# Editing a nanobody against a cupin domain protein

The surface this nanobody covers is a patch of loops, bordered by a strand, on a cupin domain-containing protein from Caldilineae. The loops offer exposed backbone for hydrogen bonds, and the strand carries charged side chains. All structures and binding changes described here are computed predictions, not observations.

Target sequence: MKVFPLSERVDRTGEVALGPDESGTLTTYLIYGKLAPGETGRRLRPGEGREEILFVIEGTVRLEGAGRSDITCHSGWAVALPEGSDLWLSNLTSRPAQYVIAGGFTEPARFLQELQREARREQLQRES

Starting nanobody: EVQLVESGGGLVQAGGSLRLSCVASGITFSLIDAAWYRQPPGNERDWVATINKEQILYADSVKGRFTVSRDNAKNTLYLQMNSLEPEDTATYYCWDFRNRIWGQGTLVTVSS

Predicted starting complex, target first:
């Protein structure tokens, strides 16, 4: 079992991801993120074949989407982000905010095919 | 390519004032969402102030003494520092949230 110190790998204004290529998990990934005081415009889009849940560890974040009212998410609160979500995160407070995003793949069979493709590619590189 | 250049630092006596500038060079104005940070000697970089399109925010340690302003025509962000104290001694950096770049910093030394 391996420990991943994600909070030490992100600078105070960014994110760090733990994906299957590093974690050894098959269908899940985790993103640890920080928003600086007053930082706006961080995009939150799971992408094709993915769904996410954002959980606020500390502070307060505002979520904005096209054609939607803004949503405020406080410490200890979560927001579900189905596939196709496209939002923006902001921290309009004078304190840093921290969050995690737990993500998964909506089509596990396609994901397993990508893992098999990557493993085959790595084996060919070793045999050349 | 966007670059940020801080200037206006120097040696000043406690109680004095300085005005720092951060000039963005590039095709488009880049300091719409920006922040000032400072790094005291031998310490980590600390947040000082943020300006975005909705508000200006200050760290508690500088509130009432420091003022952020912006001149869009000059692509310049300013930090007016009044009532300076020895603990304000640091290298001051500007940060652009949109382009995610730092300036090289300008040193401020406040003597007692």
């Amino acid at each position: 079992m391996k420990v991943f110190p994600l909070s030490e790998r992100v600078d105070r204004t960014g994110e760090v991801a733990l994906g299957p290529d590093e974690s050894g998990t098959l269908t899940t990934y985790l993103i640890y993120g920080k928003l600086a005081p007053g930082e706006t415009g961080r995009r939150l889009r799971p992408g094709e074949g993915r769904e996410e849940i954002l959980f606020v560890i500390e502070g307060t974040v505002r979520l904005e989407g096209a054609g939607r009212s803004d949503i405020t998410c406080h410490s200890g609160w979560a927001v579900a982000l189905p596939e196709g979500s496209d939002l923006w995160l902001s921290n309009l407070t004078s304190r840093p905010a921290q969050y995690v995003i737990a993500g998964g793949f909506t089509e596990p069979a396609r994901f397993l095919q990508e893992l098999q493709r990557e493993a085959r590619r790595e084996q060919l590189q070793r045999e050349s | 390519e966007v670059q940020l250049v801080e200037s206006g630092g120097g040696l000043v006596q406690a109680g004095g004032s300085l005005r720092l500038s951060c000039v963005a060079s590039g095709i488009t104005f880049s300091l719409i969402d920006a922040a000032w940070y400072r790094q005291p000697p031998g310490n980590e970089r600390d947040w000082v102030a943020t300006i975005n399109k909705e508000q200006i925010l200050y760290a508690d340690s500088v509130k009432g003494r420091f003022t952020v302003s912006r001149d869009n025509a000059k692509n310049t962000l300013y930090l007016q520092m009044n009532s300076l104290e020895p603990e304000d001694t640091a290298t001051y950096y500007c940060w652009d949230f949109r382009n995610r770049i730092w300036g090289q910093g300008t040193l401020v030394t406040v003597s007692s």

Residues are numbered sequentially along each chain, not by an antibody scheme. At the start, binder D33 in CDR1, T50 and N52 in CDR2, F97 in CDR3 and framework W47 gather around the target loop from A36 to T40. Binder L57 rests against target T93, while binder E54 and R100 form salt bridges with target R62 and E39, respectively. Each step edits the best design so far.

Step 1. With W95->Y, the binder is predicted to grip the target far better. The CDR3 tryptophan has no steady contact, whereas tyrosine packs against target T13, perhaps because its smaller ring fits more easily. Elsewhere, binder E44 gains a salt bridge with target R12, and binder R100 loses its bridge to target E39. The edit is carried forward.

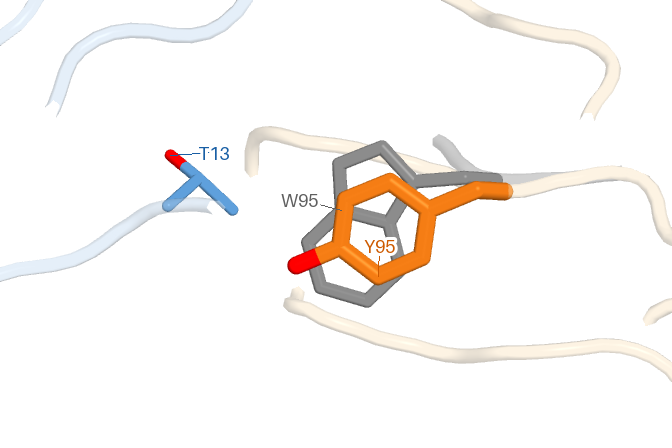
W95->Y beside target T13, with the old side chain in gray, the new one in orange and the target in blue. Here and below, any dashes link polar atoms that lie close in one sampled model; a bond that most other predictions lack is treated as absent in the text.

Step 2. Once D33->H and T50->V are in the sequence, predicted affinity is far lower. Binder D33 hydrogen-bonds to the backbone and side chain of target T40, while T50 bonds to the backbone of target P37 and lies against P37 and G38. The variant cannot be placed reliably on the target. Histidine adds bulk and valine lacks threonine's hydroxyl, so either could be responsible.

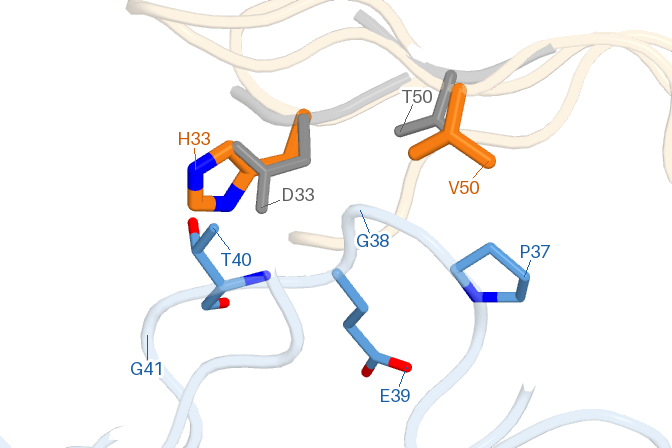
D33->H and T50->V laid onto the earlier pose, beside target residues P37 to G41.

Step 3. For D33->G with T50->P, the prediction is greatly reduced binding. Glycine has no side chain to reach target T40, and proline cannot donate a hydrogen bond to target P37. Both may also disturb the binder's backbone, and no dependable binding arrangement emerges.

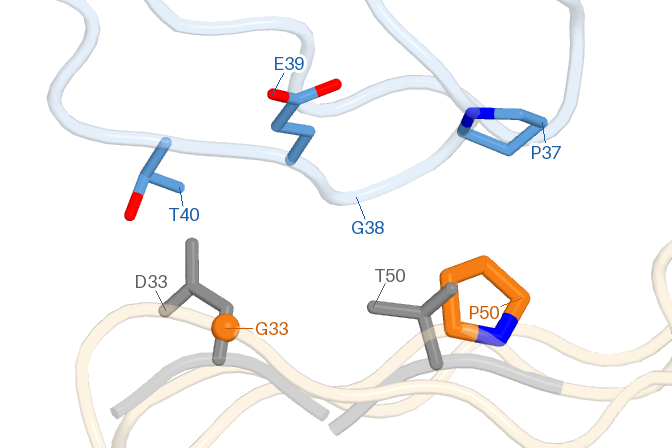
D33->G and T50->P laid onto the earlier pose, beside target residues P37 to T40.

Step 4. With Q55->I, the binder's modelled hold on the target loosens sharply. This CDR2 glutamine packs against target L92 and hydrogen-bonds to its backbone. Isoleucine only grazes L92, and binder N52 also loses its packing against target T40. Although leucine is hydrophobic, its useful feature here seems to include its backbone, which calls for a polar partner.

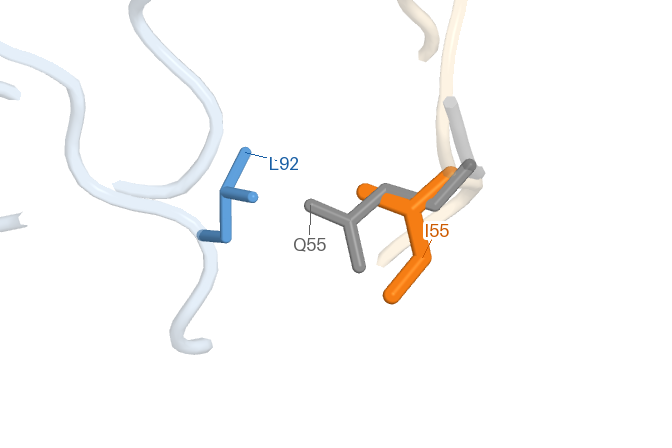
Q55->I beside target L92.

Step 5. With D33->Q and T50->Q, the binder is expected to grip the target far worse. The original residues hydrogen-bond to target T40 and P37, but the variant's position is too uncertain to assign contacts. Both replacements are polar and longer, suggesting that polarity alone is not enough at one or both sites.

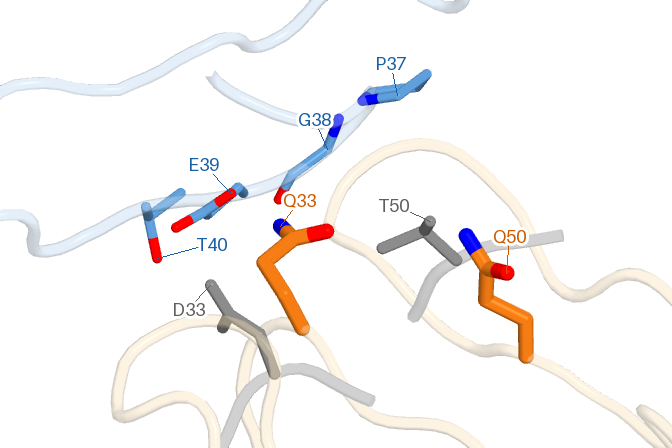
D33->Q and T50->Q beside target residues P37 to T40.

Step 6. Once R98->K is in the sequence, computed affinity is essentially unchanged. Neither residue makes steady contact with the target from this CDR3 position, and the positive charge is preserved, which plausibly explains the result. The best design so far keeps R98.

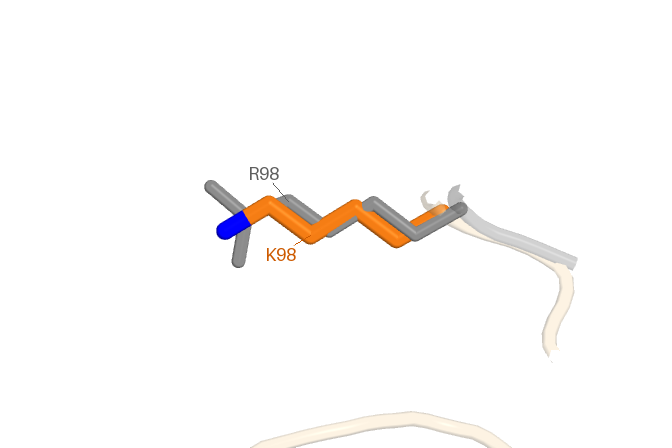
R98->K, with no target residue close enough to be drawn.

Step 7. For T50->G, the prediction is a large loss of binding. Glycine removes both the hydroxyl suited to the backbone of target P37 and the small branched side chain that fits against P37 and G38. The binder no longer has a well-defined placement. As a lone edit, this points directly to the importance of T50.

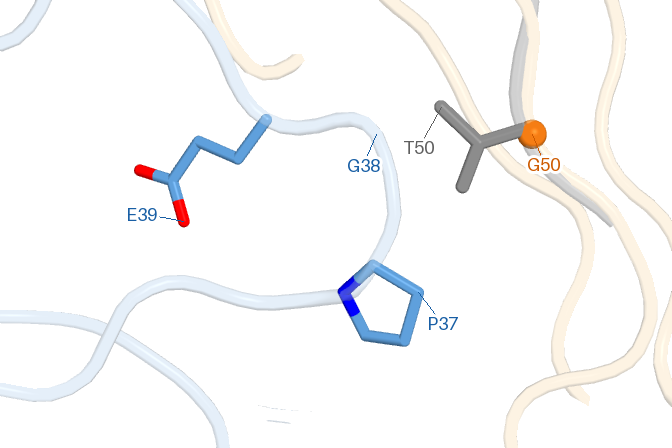
T50->G laid onto the earlier pose, beside target P37, G38 and E39.

Step 8. With N52->L and F97->G, the predicted hold loosens greatly. Binder N52 hydrogen-bonds to the backbone of target G38 and touches T40, while the F97 ring lies against target T13, A36 and E39. The edits remove an amide and a broad packing surface together, leaving no trustworthy complex. Their separate costs cannot be read from this step.

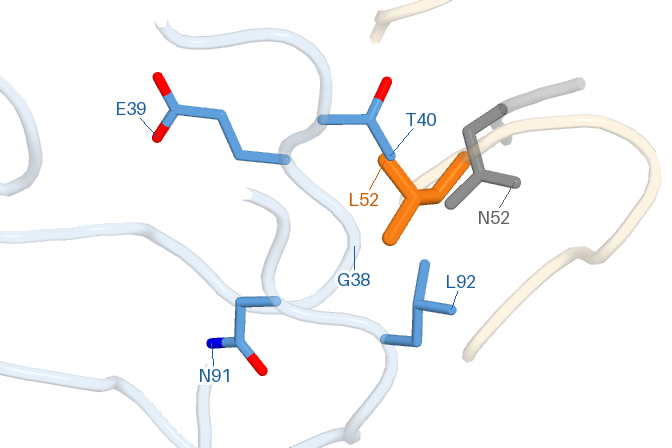
N52->L laid onto the earlier pose, near target G38, T40 and L92.

Step 9. With N52->V and Y58->N, the modelled binder grips the target far worse. Valine's side chain cannot reproduce the bond from N52 to target G38, and the binding geometry becomes uncertain. Binder Y58, also in CDR2, only brushes target S94. That makes position 52 the likelier cause, although the tyrosine could be supporting the binder's own structure.

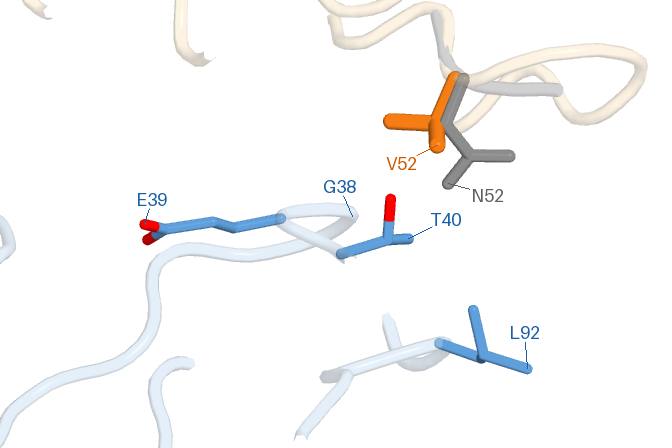
N52->V laid onto the earlier pose, near target G38, E39, T40 and L92.

Step 10. Once Q55->G and L57->I are in the sequence, expected affinity is lower. Glycine gives up the contacts with target L92. Isoleucine packs against target P37 and G38 instead of T93, and binder T50 loses its packing against P37, as though crowded by the new side chain. The contacts do not explain why this pair costs less than Q55->I alone.

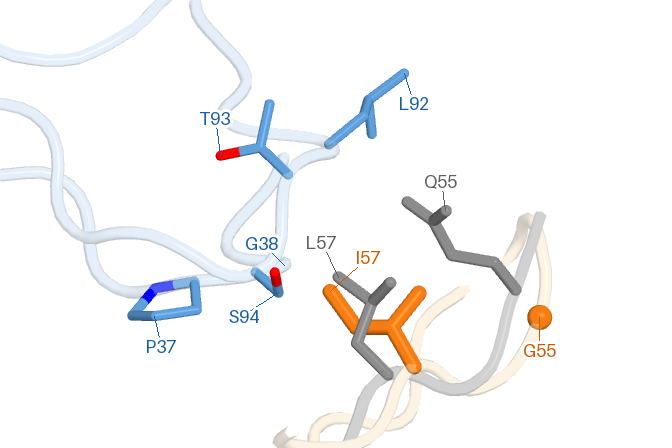
Q55->G and L57->I beside target P37, G38 and L92 to S94.

Step 11. For T50->K, the prediction is much weaker binding. A long, charged side chain replaces the compact threonine at target P37 and G38, and the binder finds no convincing fit. Since glycine also fares badly, the site appears to need a side chain of about threonine's size, probably with its hydroxyl.

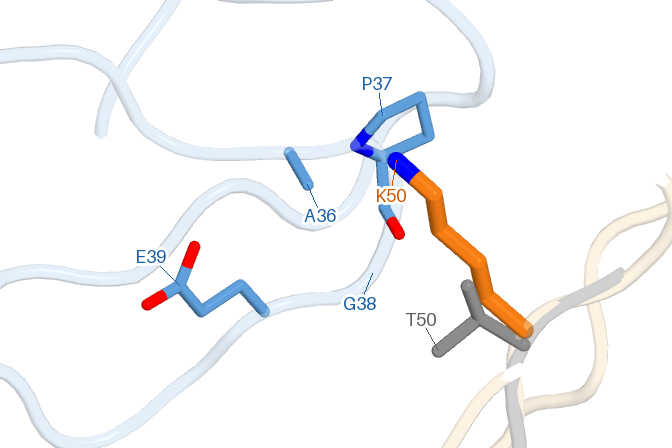
T50->K laid onto the earlier pose, beside target residues A36 to E39.

Step 12. With D33->Q, the computed hold is about the same. Like aspartate, glutamine packs against target T40 and hydrogen-bonds to its backbone and side chain, so the negative charge seems dispensable. This also implicates T50->Q, alone or in combination, in the loss at step 5. The edit is not carried forward.

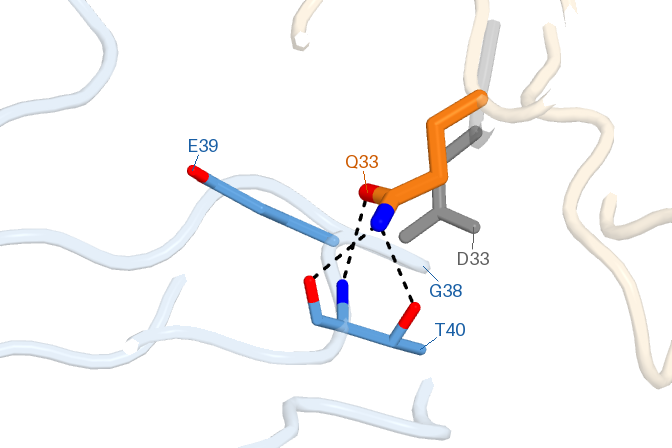
D33->Q beside target G38, E39 and T40.

Step 13. With D33->T and Q55->K, the binder is predicted to grip the target worse. Threonine still bonds to the side chain of target T40 but loses the backbone bond and the packing. Lysine keeps the bond to the backbone of target L92 without packing against it. Farther away, target R12 loses its packing with binder Y37 and its salt bridge with binder E44. The decline cannot be assigned to either edit alone.

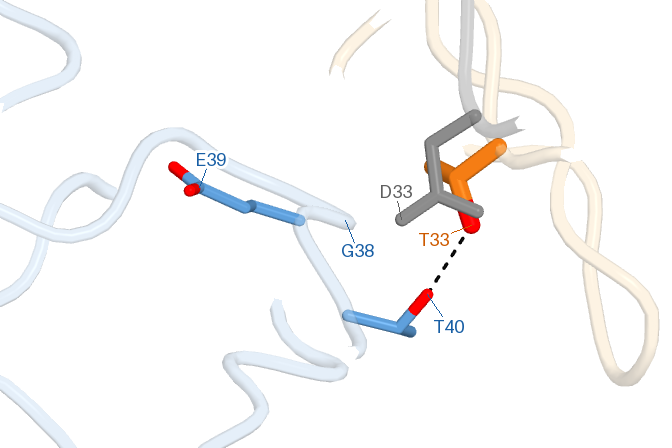
D33->T beside target G38, E39 and T40.

Step 14. Once F97->T is in the sequence, modelled affinity is far lower. Phenylalanine spans target T13, A36 and E39, and with threonine the binder cannot be positioned with confidence. The small polar side chain probably cannot cover the surface that the ring does between these target loops.

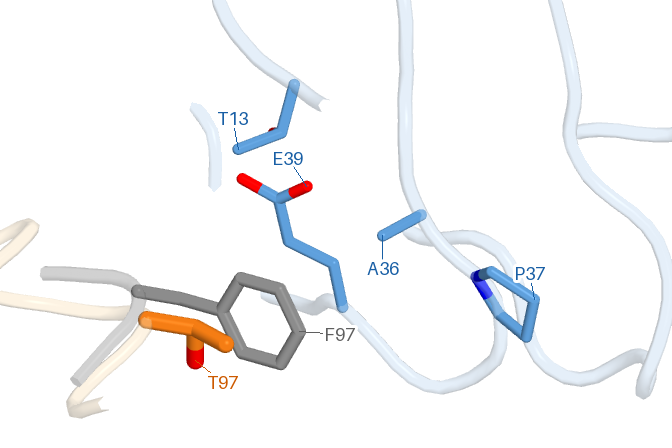
F97->T laid onto the earlier pose, near target T13, A36, P37 and E39.

Step 15. For Y95->S, the prediction is sharply reduced binding. Serine keeps a hydroxyl but lacks the ring of the tyrosine that meets target T13, and the complex becomes ill-defined. Taken with the starting tryptophan, this suggests a requirement for size and shape that neither a hydroxyl nor just any aromatic ring satisfies.

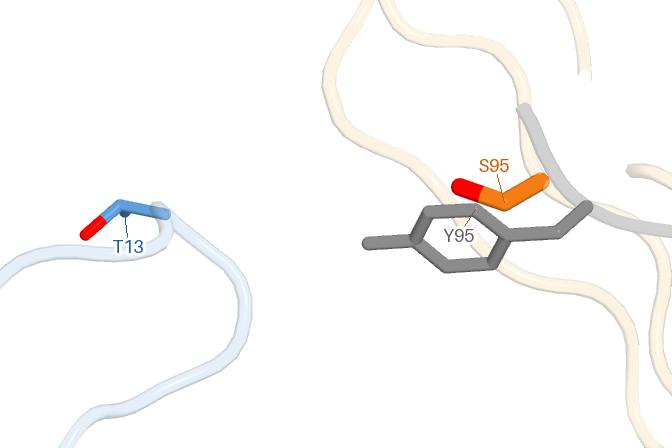
Y95->S beside target T13.

Step 16. With L57->Q, the expected hold loosens greatly. Leucine rests against target T93, whereas the glutamine variant has no reliable placement. A polar amide may be costly to bury here. Shape probably matters too, since the nonpolar isoleucine in step 10 packs elsewhere.

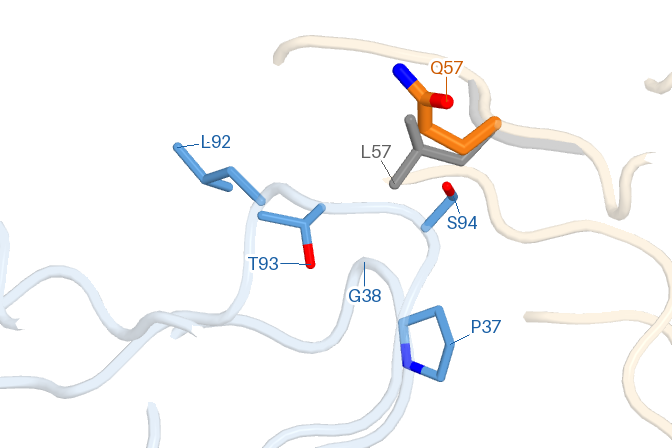
L57->Q laid onto the earlier pose, near target P37, G38 and L92 to S94.

Step 17. With Y95->I and F97->N, the computed grip is far worse. These edits remove the CDR3 rings that cover target T13, A36 and E39, and no clear binding mode remains. The result agrees with steps 14 and 15, where losing either ring is costly, but it does not separate these particular replacements.

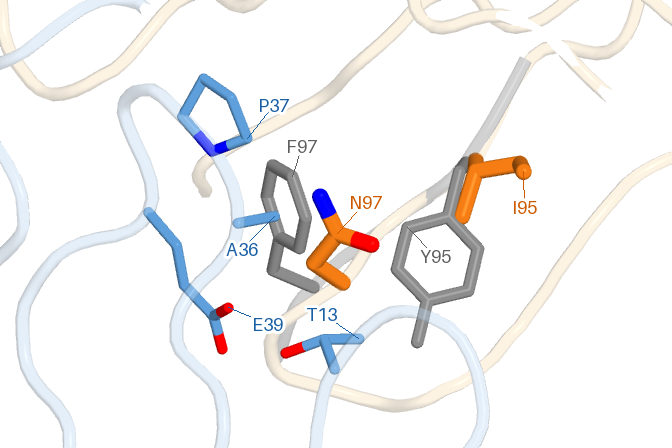
Y95->I and F97->N laid onto the earlier pose, near target T13, A36, P37 and E39.

Step 18. Once D33->I and Y95->V are in the sequence, predicted affinity is far lower. Isoleucine's side chain cannot hydrogen-bond to target T40, and valine is probably too short to reach target T13. Either loss could matter, and the variant's placement is too doubtful to reveal new contacts.

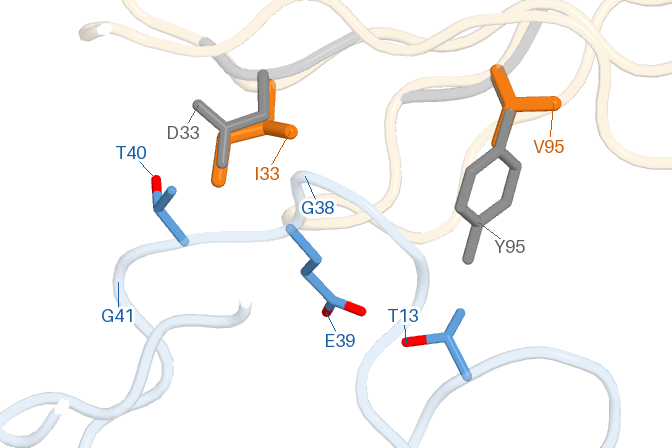
D33->I and Y95->V laid onto the earlier pose, near target T13 and G38 to G41.

Step 19. For F29->S with D33->N, the prediction is enhanced binding. Asparagine keeps the hydrogen bonds to target T40, though not the packing, and adds a bond to the backbone of target G38. Its amide can donate a hydrogen bond where a charged aspartate cannot, a plausible source of the gain. Neither residue at CDR1 position 29 contacts the target steadily, but an indirect contribution cannot be excluded. Both edits are kept.

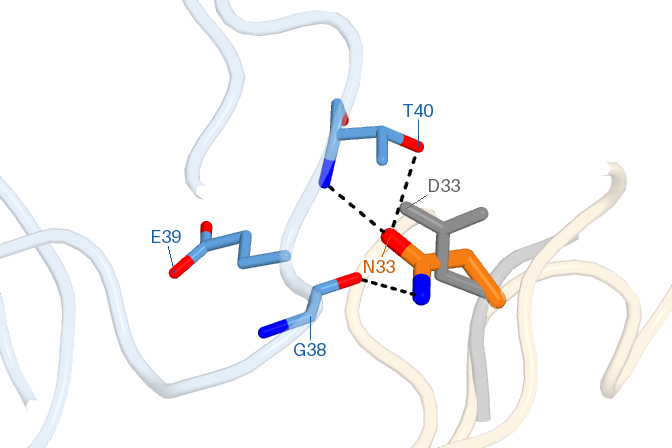
D33->N beside target G38, E39 and T40.

The best design overall comes from step 19 and combines F29->S, D33->N and W95->Y. It is predicted to bind far better than the starting nanobody, with a confidently modelled interface.

Final sequence: EVQLVESGGGLVQAGGSLRLSCVASGITSSLINAAWYRQPPGNERDWVATINKEQILYADSVKGRFTVSRDNAKNTLYLQMNSLEPEDTATYYCYDFRNRIWGQGTLVTVSS

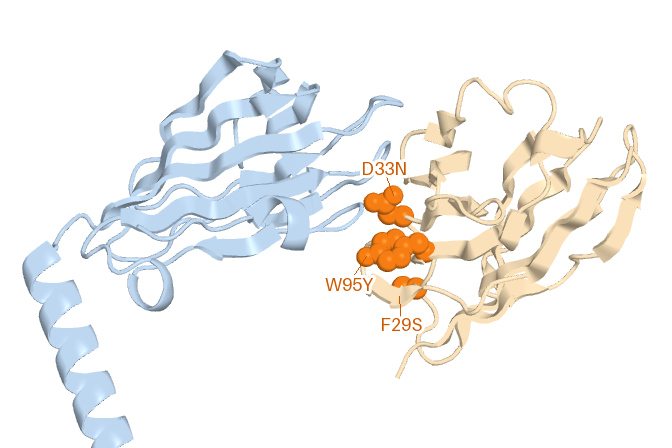
The final complex, with the target in pale blue, the binder in pale orange and the side chains changed by F29->S, D33->N and W95->Y as orange spheres.

The predictions favor a binder that meets the exposed backbone of this target's loops with well-fitted polar side chains. Threonine at binder position 50 suits target P37, and glutamine at 55 suits target L92. At position 33, aspartate and glutamine serve about equally against target T40, while asparagine also engages G38 and belongs to the best design. Asparagine at 52 likewise bonds to target G38, although evidence for its importance comes only from paired edits.

Around these bonds, the predictions favor closely matched packing: tyrosine at binder position 95 against target T13, phenylalanine at 97 against target A36 and E39, and leucine at 57 against target T93. Binder Y37 and R45 at target R12, W47 at target P37 and S94, and E54 at target R62 complete the interface but remain untested. The changes to avoid, by these predictions, are removing or lengthening the side chain at 50, replacing the rings at 95 and 97 with small residues, making 55 hydrophobic and making 57 polar.